User: A lone arginine on a strand stands out at this site, which is otherwise made of helices and loops. The target is a nuclear transport factor 2 family protein from Chitinophagaceae, possibly just one domain of it.

Target sequence: MMNIETASAFVGQRIDAFNAHNLEQILDHYADDIEFYSPFIPLLKFNEEGVIRGKPGLRAYFEAGLAAYPELRFTLQQYYTGINTVVISYTSVNGRSAAETFQLNGQGKAVRVYCNYFPAIPVT

Starting nanobody: QVQLQESGGGLVQAGGSLRLSCAASGSLSNIDTRGWYRQAPGKQRELVAAIRSDGSIHYANSVKGRFTISRDNAANTVYLQMNSLKPEDTAVYYCNVFKRDSSGDTFPYWGQGTQVTVSS

Co-folded model of the target and the binder:
Amino acid sequence: MMNIETASAFVGQRIDAFNAHNLEQILDHYADDIEFYSPFIPLLKFNEEGVIRGKPGLRAYFEAGLAAYPELRFTLQQYYTGINTVVISYTSVNGRSAAETFQLNGQGKAVRVYCNYFPAIPVT
Amino acid sequence: QVQLQESGGGLVQAGGSLRLSCAASGSLSNIDTRGWYRQAPGKQRELVAAIRSDGSIHYANSVKGRFTISRDNAANTVYLQMNSLKPEDTAVYYCNVFKRDSSGDTFPYWGQGTQVTVSS
Repeated sequence: MMNIETASAFVGQRIDAFNAHNLEQILDHYADDIEFYSPFIPLLKFNEEGVIRGKPGLRAYFEAGLAAYPELRFTLQQYYTGINTVVISYTSVNGRSAAETFQLNGQGKAVRVYCNYFPAIPVT
Repeated sequence: QVQLQESGGGLVQAGGSLRLSCAASGSLSNIDTRGWYRQAPGKQRELVAAIRSDGSIHYANSVKGRFTISRDNAANTVYLQMNSLKPEDTAVYYCNVFKRDSSGDTFPYWGQGTQVTVSS
């Protein structure tokens, strides 16, 4: 079970990395076997399934997102801890609320992430 | 609302050059970012280059030093000059814009794509 200090560090460091627009610092939070689910994946035409598997694909996805949203700045709302999981609630791009569920491995790296948004991301 | 028209694709030998153009029409206010993406067969779409409203530019590492993005705001057109082309640059190239709507949300708009084929 992850302790509160480890969860707090993961949450803060990940938000700081995104707000610095630092792709390498962002990617350091994810395991090599990451599965990353987001409705932005089909919105950006990466694939219709809505999941990126592995760090090379995730690098390409985050690179595109950072390039597309140069004003990107996340503001933490709250986080929640569970069994090897953290849910992070934050204000995302365009003022949209996000809740992301992270499943962490023994090294504190994300192996699975589910991204949820309000308002919903329209799918065309 | 936003219509995007790519042109300039084609077949070229390795080491050659192509210049892609993307003309935008329709509702052109509140465009935050314009860019080029590409998708090779069996691969996921990937960013190639982007130019932001403030003029800042980003290139994917695989094209740095070979490709140049530029814009002509009066013509509402974005260009991609592709030099020193390699067979791995073969893909359908899509231009896009990210545009803020009246509610403050930002969404991508895409062209139909133009084929670039680089033969060895």

How should I read what follows?

Reply: Every structure and outcome here is a computed prediction, and none is a laboratory measurement. Residues are numbered sequentially along each chain, without an antibody numbering scheme, which makes that target arginine Arg96. Each variant is compared with the reference, the best design up to that point.

User: What happens with serine in place of the binder's Arg52, in CDR2?

Reply: Computed binding goes up, and this variant becomes the reference. Arginine hydrogen-bonds to the backbone of target Ala67 and lies against Pro70, whereas serine only grazes Pro70. Elsewhere, binder Thr106 gains a backbone hydrogen bond to target Tyr69. Removing a long side chain may let the nanobody settle better.

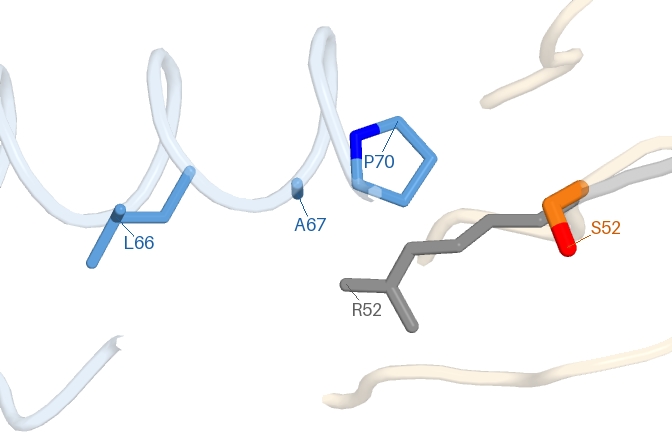
Serine in place of Arg52 near Leu66, Ala67 and Pro70, with the old side chain gray, the new one orange and target residues blue. Each close-up shows one of several predicted models, with close polar atoms joined by dashes; the text follows the consensus of the predictions, so the two can differ.

User: And two mutations in the binder's CDR3, tryptophan in place of Phe98 and tyrosine in place of Gly104?

Reply: The pair comes out behind in the prediction and is dropped. Tryptophan meets the same target residues as phenylalanine, Leu44, Ala68 and Tyr69, while position 104 still just brushes target Asn94. The contacts explain neither the decline nor which mutation causes it.

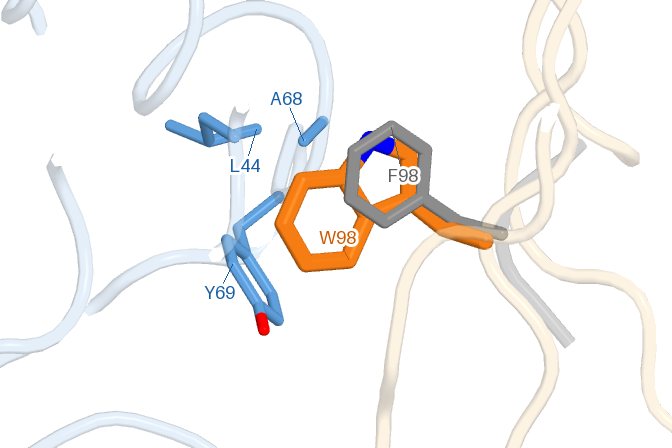
Tryptophan in place of Phe98, with target Leu44, Ala68 and Tyr69.

User: What about asparagine in place of the binder's Asp32, in CDR1, with arginine in place of Phe107, in CDR3?

Reply: This variant comes out ahead in the prediction, so both mutations carry forward. Aspartate has no lasting target contact, but asparagine hydrogen-bonds to the backbone of Ala68 and touches Pro70. Its amide can donate a hydrogen bond, which a carboxylate cannot. Position 107 moves from target Pro122 to Leu43.

The pose also shifts. Binder Thr33 and Phe98 gain contact with target Ala67, with Thr33 hydrogen-bonding to its backbone, while framework contacts to target Lys45, Gly57 and Ala64 are lost. Neither mutation can be credited separately.

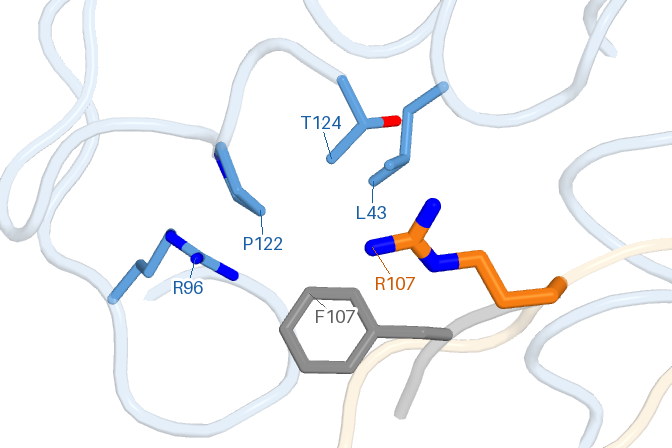
Arginine in place of Phe107, with target Leu43, Arg96, Pro122 and Thr124.

User: How does tyrosine in place of the binder's Gly104 fare alone?

Reply: Computed binding goes down sharply, and the nanobody cannot be placed reliably on the target. Glycine only skims target Asn94, so its value may lie in the tight turns it allows the loop. Because the reference has changed, this does not settle what happens in the earlier pair.

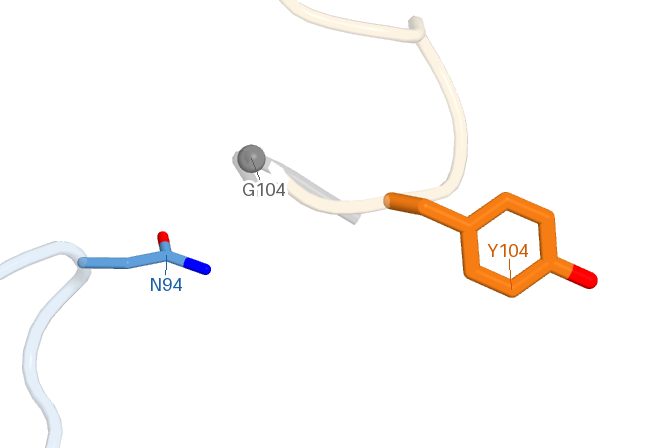
Tyrosine in place of Gly104 near target Asn94, with the variant laid onto the earlier design's pose.

User: And leucine in place of the binder's Thr106, in CDR3?

Reply: It falls far behind in the prediction. Threonine rests against target Ala68 and Tyr69, hydrogen-bonding to the backbone of Ala68 and, through its own backbone, to Tyr69. Leucine keeps the packing without the bonds. Binder Arg100 gains a salt bridge to target Glu71, but CDR1 loses its contacts with Ala67 and Pro70. The longer side chain may push the loops out of position.

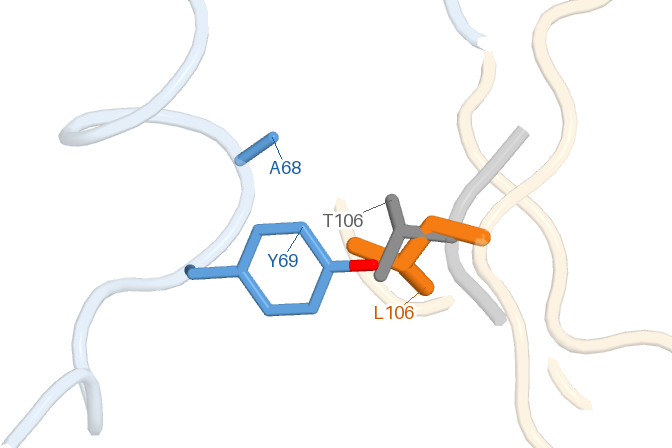
Leucine in place of Thr106, with target Ala68 and Tyr69.

User: What does phenylalanine in place of the binder's His58, in CDR2, do?

Reply: Computed binding goes down a long way, and no dependable pose emerges. Histidine hydrogen-bonds to target Glu63. Phenylalanine offers a ring without a hydrogen-bond donor, probably a poor neighbor for that carboxylate.

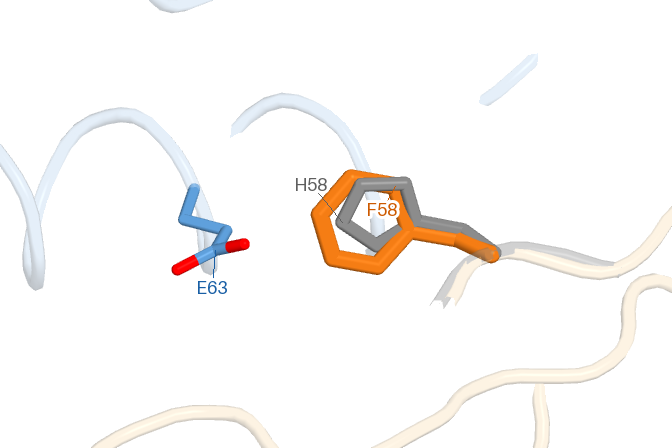
Phenylalanine in place of His58 near target Glu63, with the variant overlaid on the earlier design's pose.

User: What about leucine in place of the binder's Phe98?

Reply: The variant comes out well behind in the prediction, with its placement uncertain. Phenylalanine covers a nonpolar patch formed by target Leu44, Ala67 and Ala68. Leucine is also hydrophobic, but may lack the reach and flat face to span it.

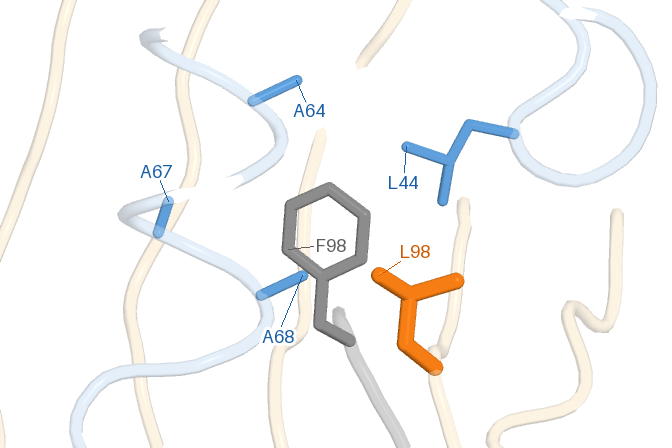
Leucine in place of Phe98, with target Leu44, Ala64, Ala67 and Ala68.

User: And arginine in place of the binder's Gly104?

Reply: There is a large drop in computed binding. Position 104 goes from skimming target Asn94 to making a backbone hydrogen bond with it. However, binder Ser103 and Thr106 lose their backbone bonds to Asn94 and Tyr69, and Phe98 leaves target Ala67. As with tyrosine, a bulky residue here seems to disturb the loop.

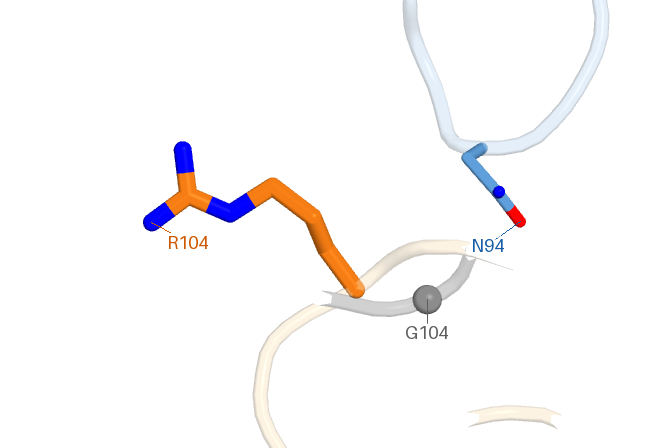
Arginine in place of Gly104, with target Asn94.

User: How about glutamine in place of the binder's Ser103, also in CDR3?

Reply: It comes out about level in the prediction, and serine stays. Both residues hydrogen-bond to target Asn94 through their backbone, so the longer side chain adds no contact.

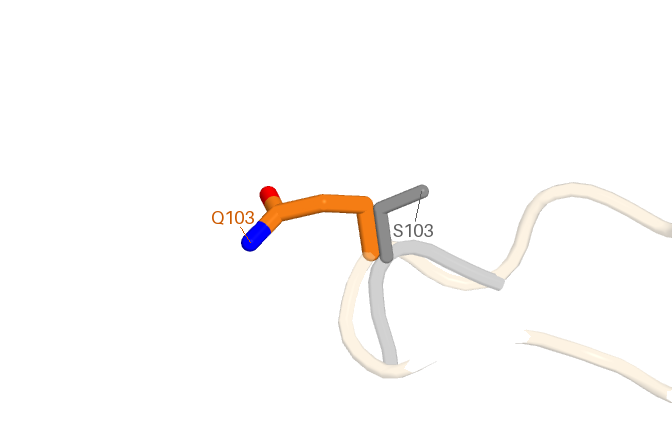
Glutamine in place of Ser103, with no target residue close enough to draw.

User: What happens with lysine in place of the binder's Phe98?

Reply: Computed binding goes down steeply, leaving no trustworthy pose. The ring that covers target Leu44, Ala67 and Ala68 gives way to a flexible, charged chain. Burying that charge against nonpolar side chains would likely be costly.

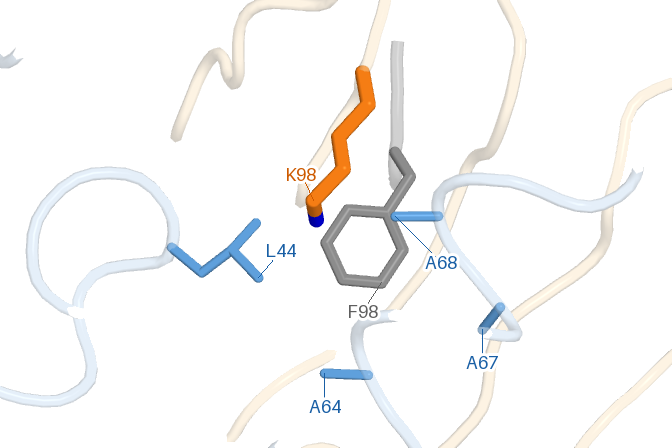
Lysine in place of Phe98, with target Leu44, Ala64, Ala67 and Ala68.

User: And threonine in place of the binder's Ser103?

Reply: Computed binding hardly moves, so the reference stands. The backbone hydrogen bond to target Asn94 persists, and the extra methyl group finds no partner on the target.

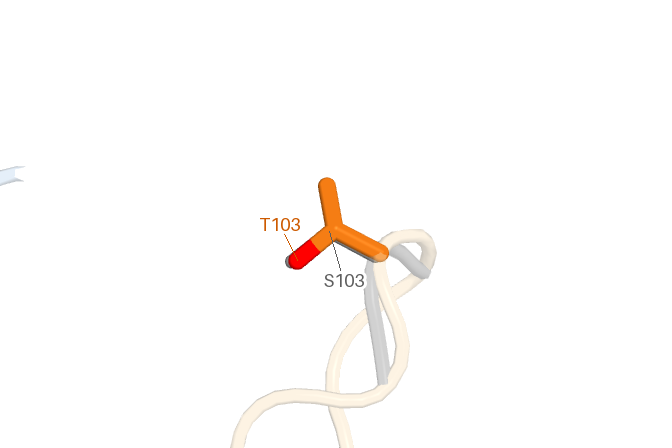
Threonine in place of Ser103, with no target residue near enough to show.

User: What about tyrosine in place of the binder's Asp105, in CDR3?

Reply: The prediction puts it far behind. Aspartate forms a salt bridge with target Arg96, hydrogen-bonds to Asn94 and touches Leu43. Tyrosine hydrogen-bonds to Arg96 and leans on it and Pro122, but gives up the charge pairing and the other contacts. A short, negative side chain appears to suit this spot better than a large neutral ring.

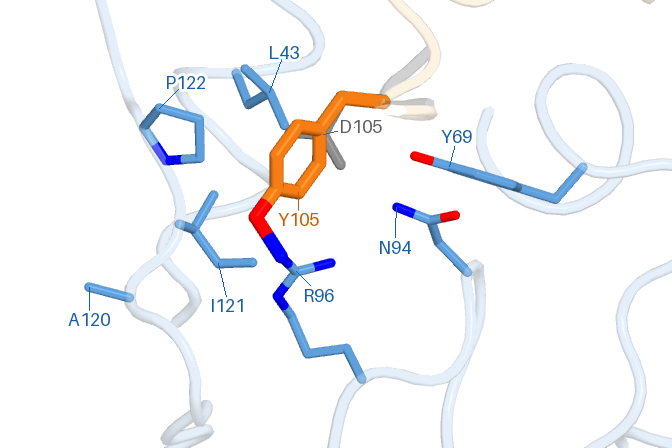
Tyrosine in place of Asp105, among target residues including Leu43, Asn94, Arg96 and Pro122.

User: How does asparagine in place of the binder's Ser103 fare?

Reply: Computed binding is essentially unchanged, and serine is kept. The backbone again reaches target Asn94, which suggests that the choice of polar side chain matters little here.

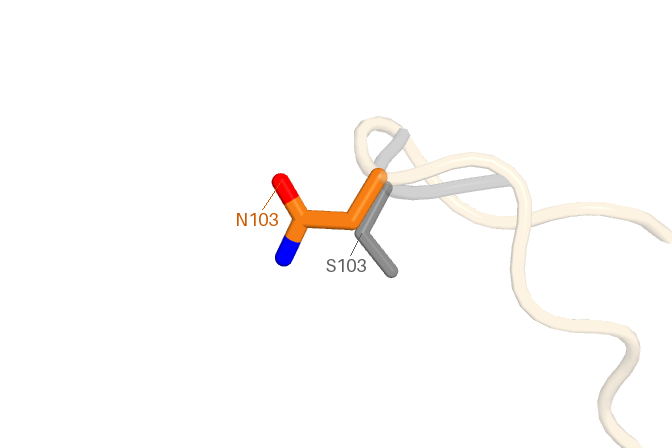
Asparagine in place of Ser103, with no target residue within drawing range.

User: And threonine in place of the binder's Pro108, in CDR3?

Reply: This variant lands far behind in the prediction, without a credible placement. Proline sits against target Leu44 and Lys45, and its ring also restricts the backbone. Threonine may sacrifice both that fit and that stiffness.

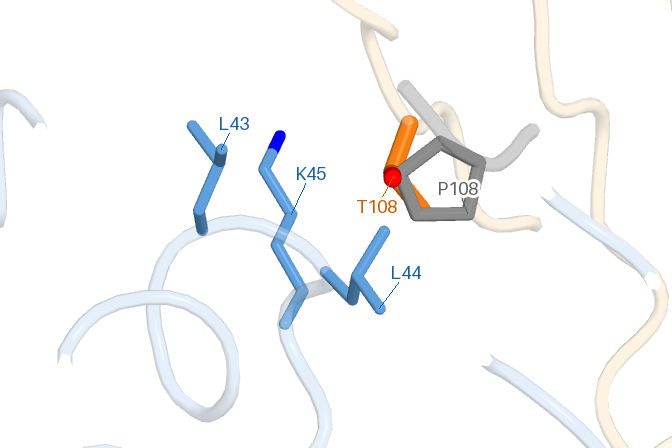
Threonine in place of Pro108, with target Leu43, Leu44 and Lys45.

User: What does valine in place of the binder's Thr106 do?

Reply: Computed binding goes up, making this the new reference. Valine loses the hydrogen bond to the backbone of target Ala68, yet keeps the packing against Ala68 and Tyr69 and its own backbone bond to Tyr69. The hydroxyl is therefore dispensable, and leucine's decline more likely reflects shape. Valine branches close to the backbone, as threonine does, while offering these neighbors a nonpolar surface.

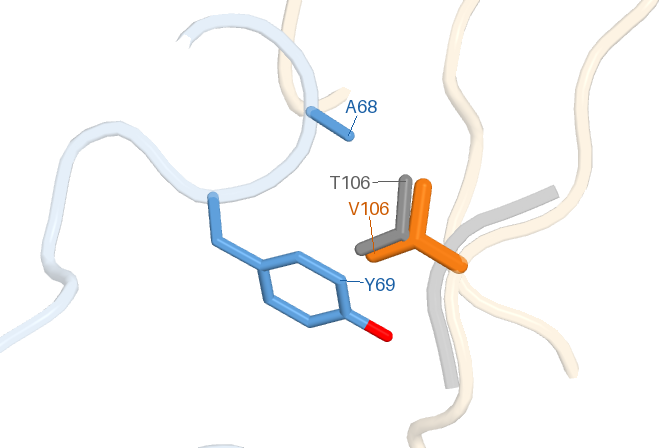
Valine in place of Thr106, with target Ala68 and Tyr69.

User: What about leucine in place of the binder's Pro108?

Reply: It comes out a long way behind in the prediction, and the pose is unresolved. Leucine could in principle supply nonpolar contact with target Leu44 and Lys45, as proline does. Since threonine also fares poorly, proline's compact shape or rigidity is probably what counts.

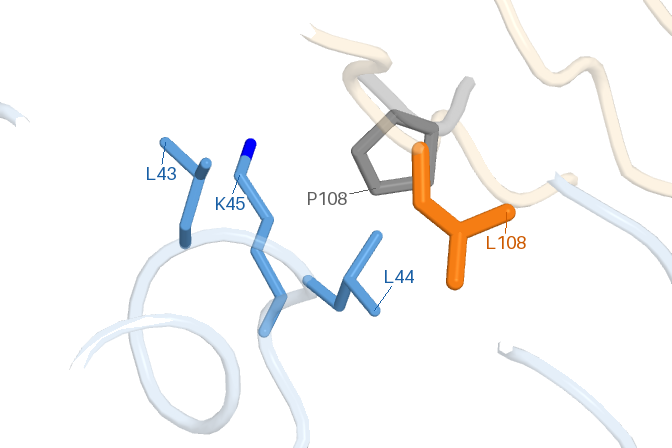
Leucine in place of Pro108, with target Leu43, Leu44 and Lys45.

User: And threonine in place of the binder's Ser103, now that valine occupies position 106?

Reply: The two come out roughly even in the prediction, so serine remains. Either residue makes the same backbone hydrogen bond to target Asn94.

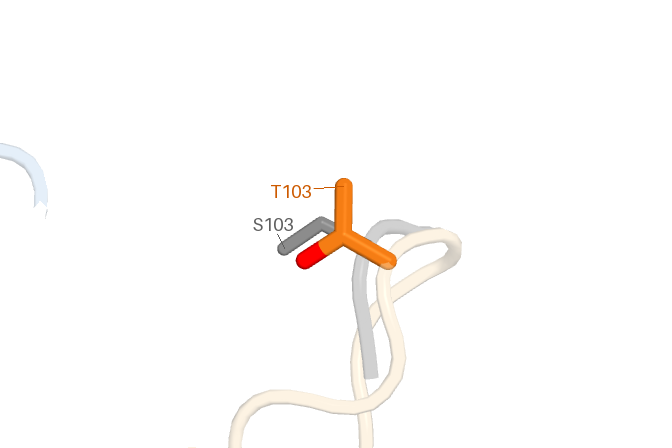
Threonine in place of Ser103, with no target residue close enough to appear.

User: Which design is best overall?

Reply: The one with asparagine in place of Asp32, serine in place of Arg52, valine in place of Thr106 and arginine in place of Phe107. It is far ahead of the start in computed binding, and its interface is predicted with confidence.

Final nanobody: QVQLQESGGGLVQAGGSLRLSCAASGSLSNINTRGWYRQAPGKQRELVAAISSDGSIHYANSVKGRFTISRDNAANTVYLQMNSLKPEDTAVYYCNVFKRDSSGDVRPYWGQGTQVTVSS

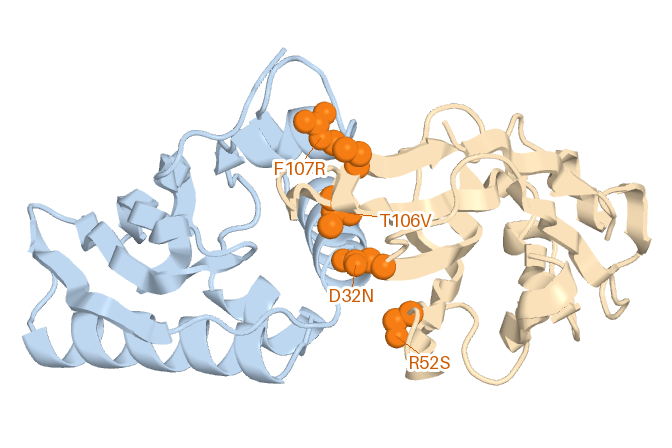
The whole final complex, with the target pale blue, the binder pale orange and side chains that differ from the start as orange spheres.

User: So what does this target want from a binder?

Reply: The predictions favor nonpolar coverage of its helical patch, flanked by polar anchors. Binder Phe98 spans target Leu44, Ala67 and Ala68, compact Val106 fits against Ala68 and Tyr69, and Pro108 meets Leu44 and Lys45. For anchors, they favor a short acid at binder 105 facing target Arg96 and Asn94, and histidine at 58 bonding to target Glu63.

Binder Asn32 and Thr33 bond to the target backbone at Ala68 and Ala67, though the benefit of Asn32 is not separated from that of Arg107. Beside target Pro70, serine is preferred to arginine at binder 52. Position 103 works through its backbone and accepts several polar residues.

The predictions argue against bulk at binder 104, leucine at 106, leucine or lysine at 98, and threonine or leucine at 108. They also disfavor trading the polar anchors at 58 and 105 for large neutral rings.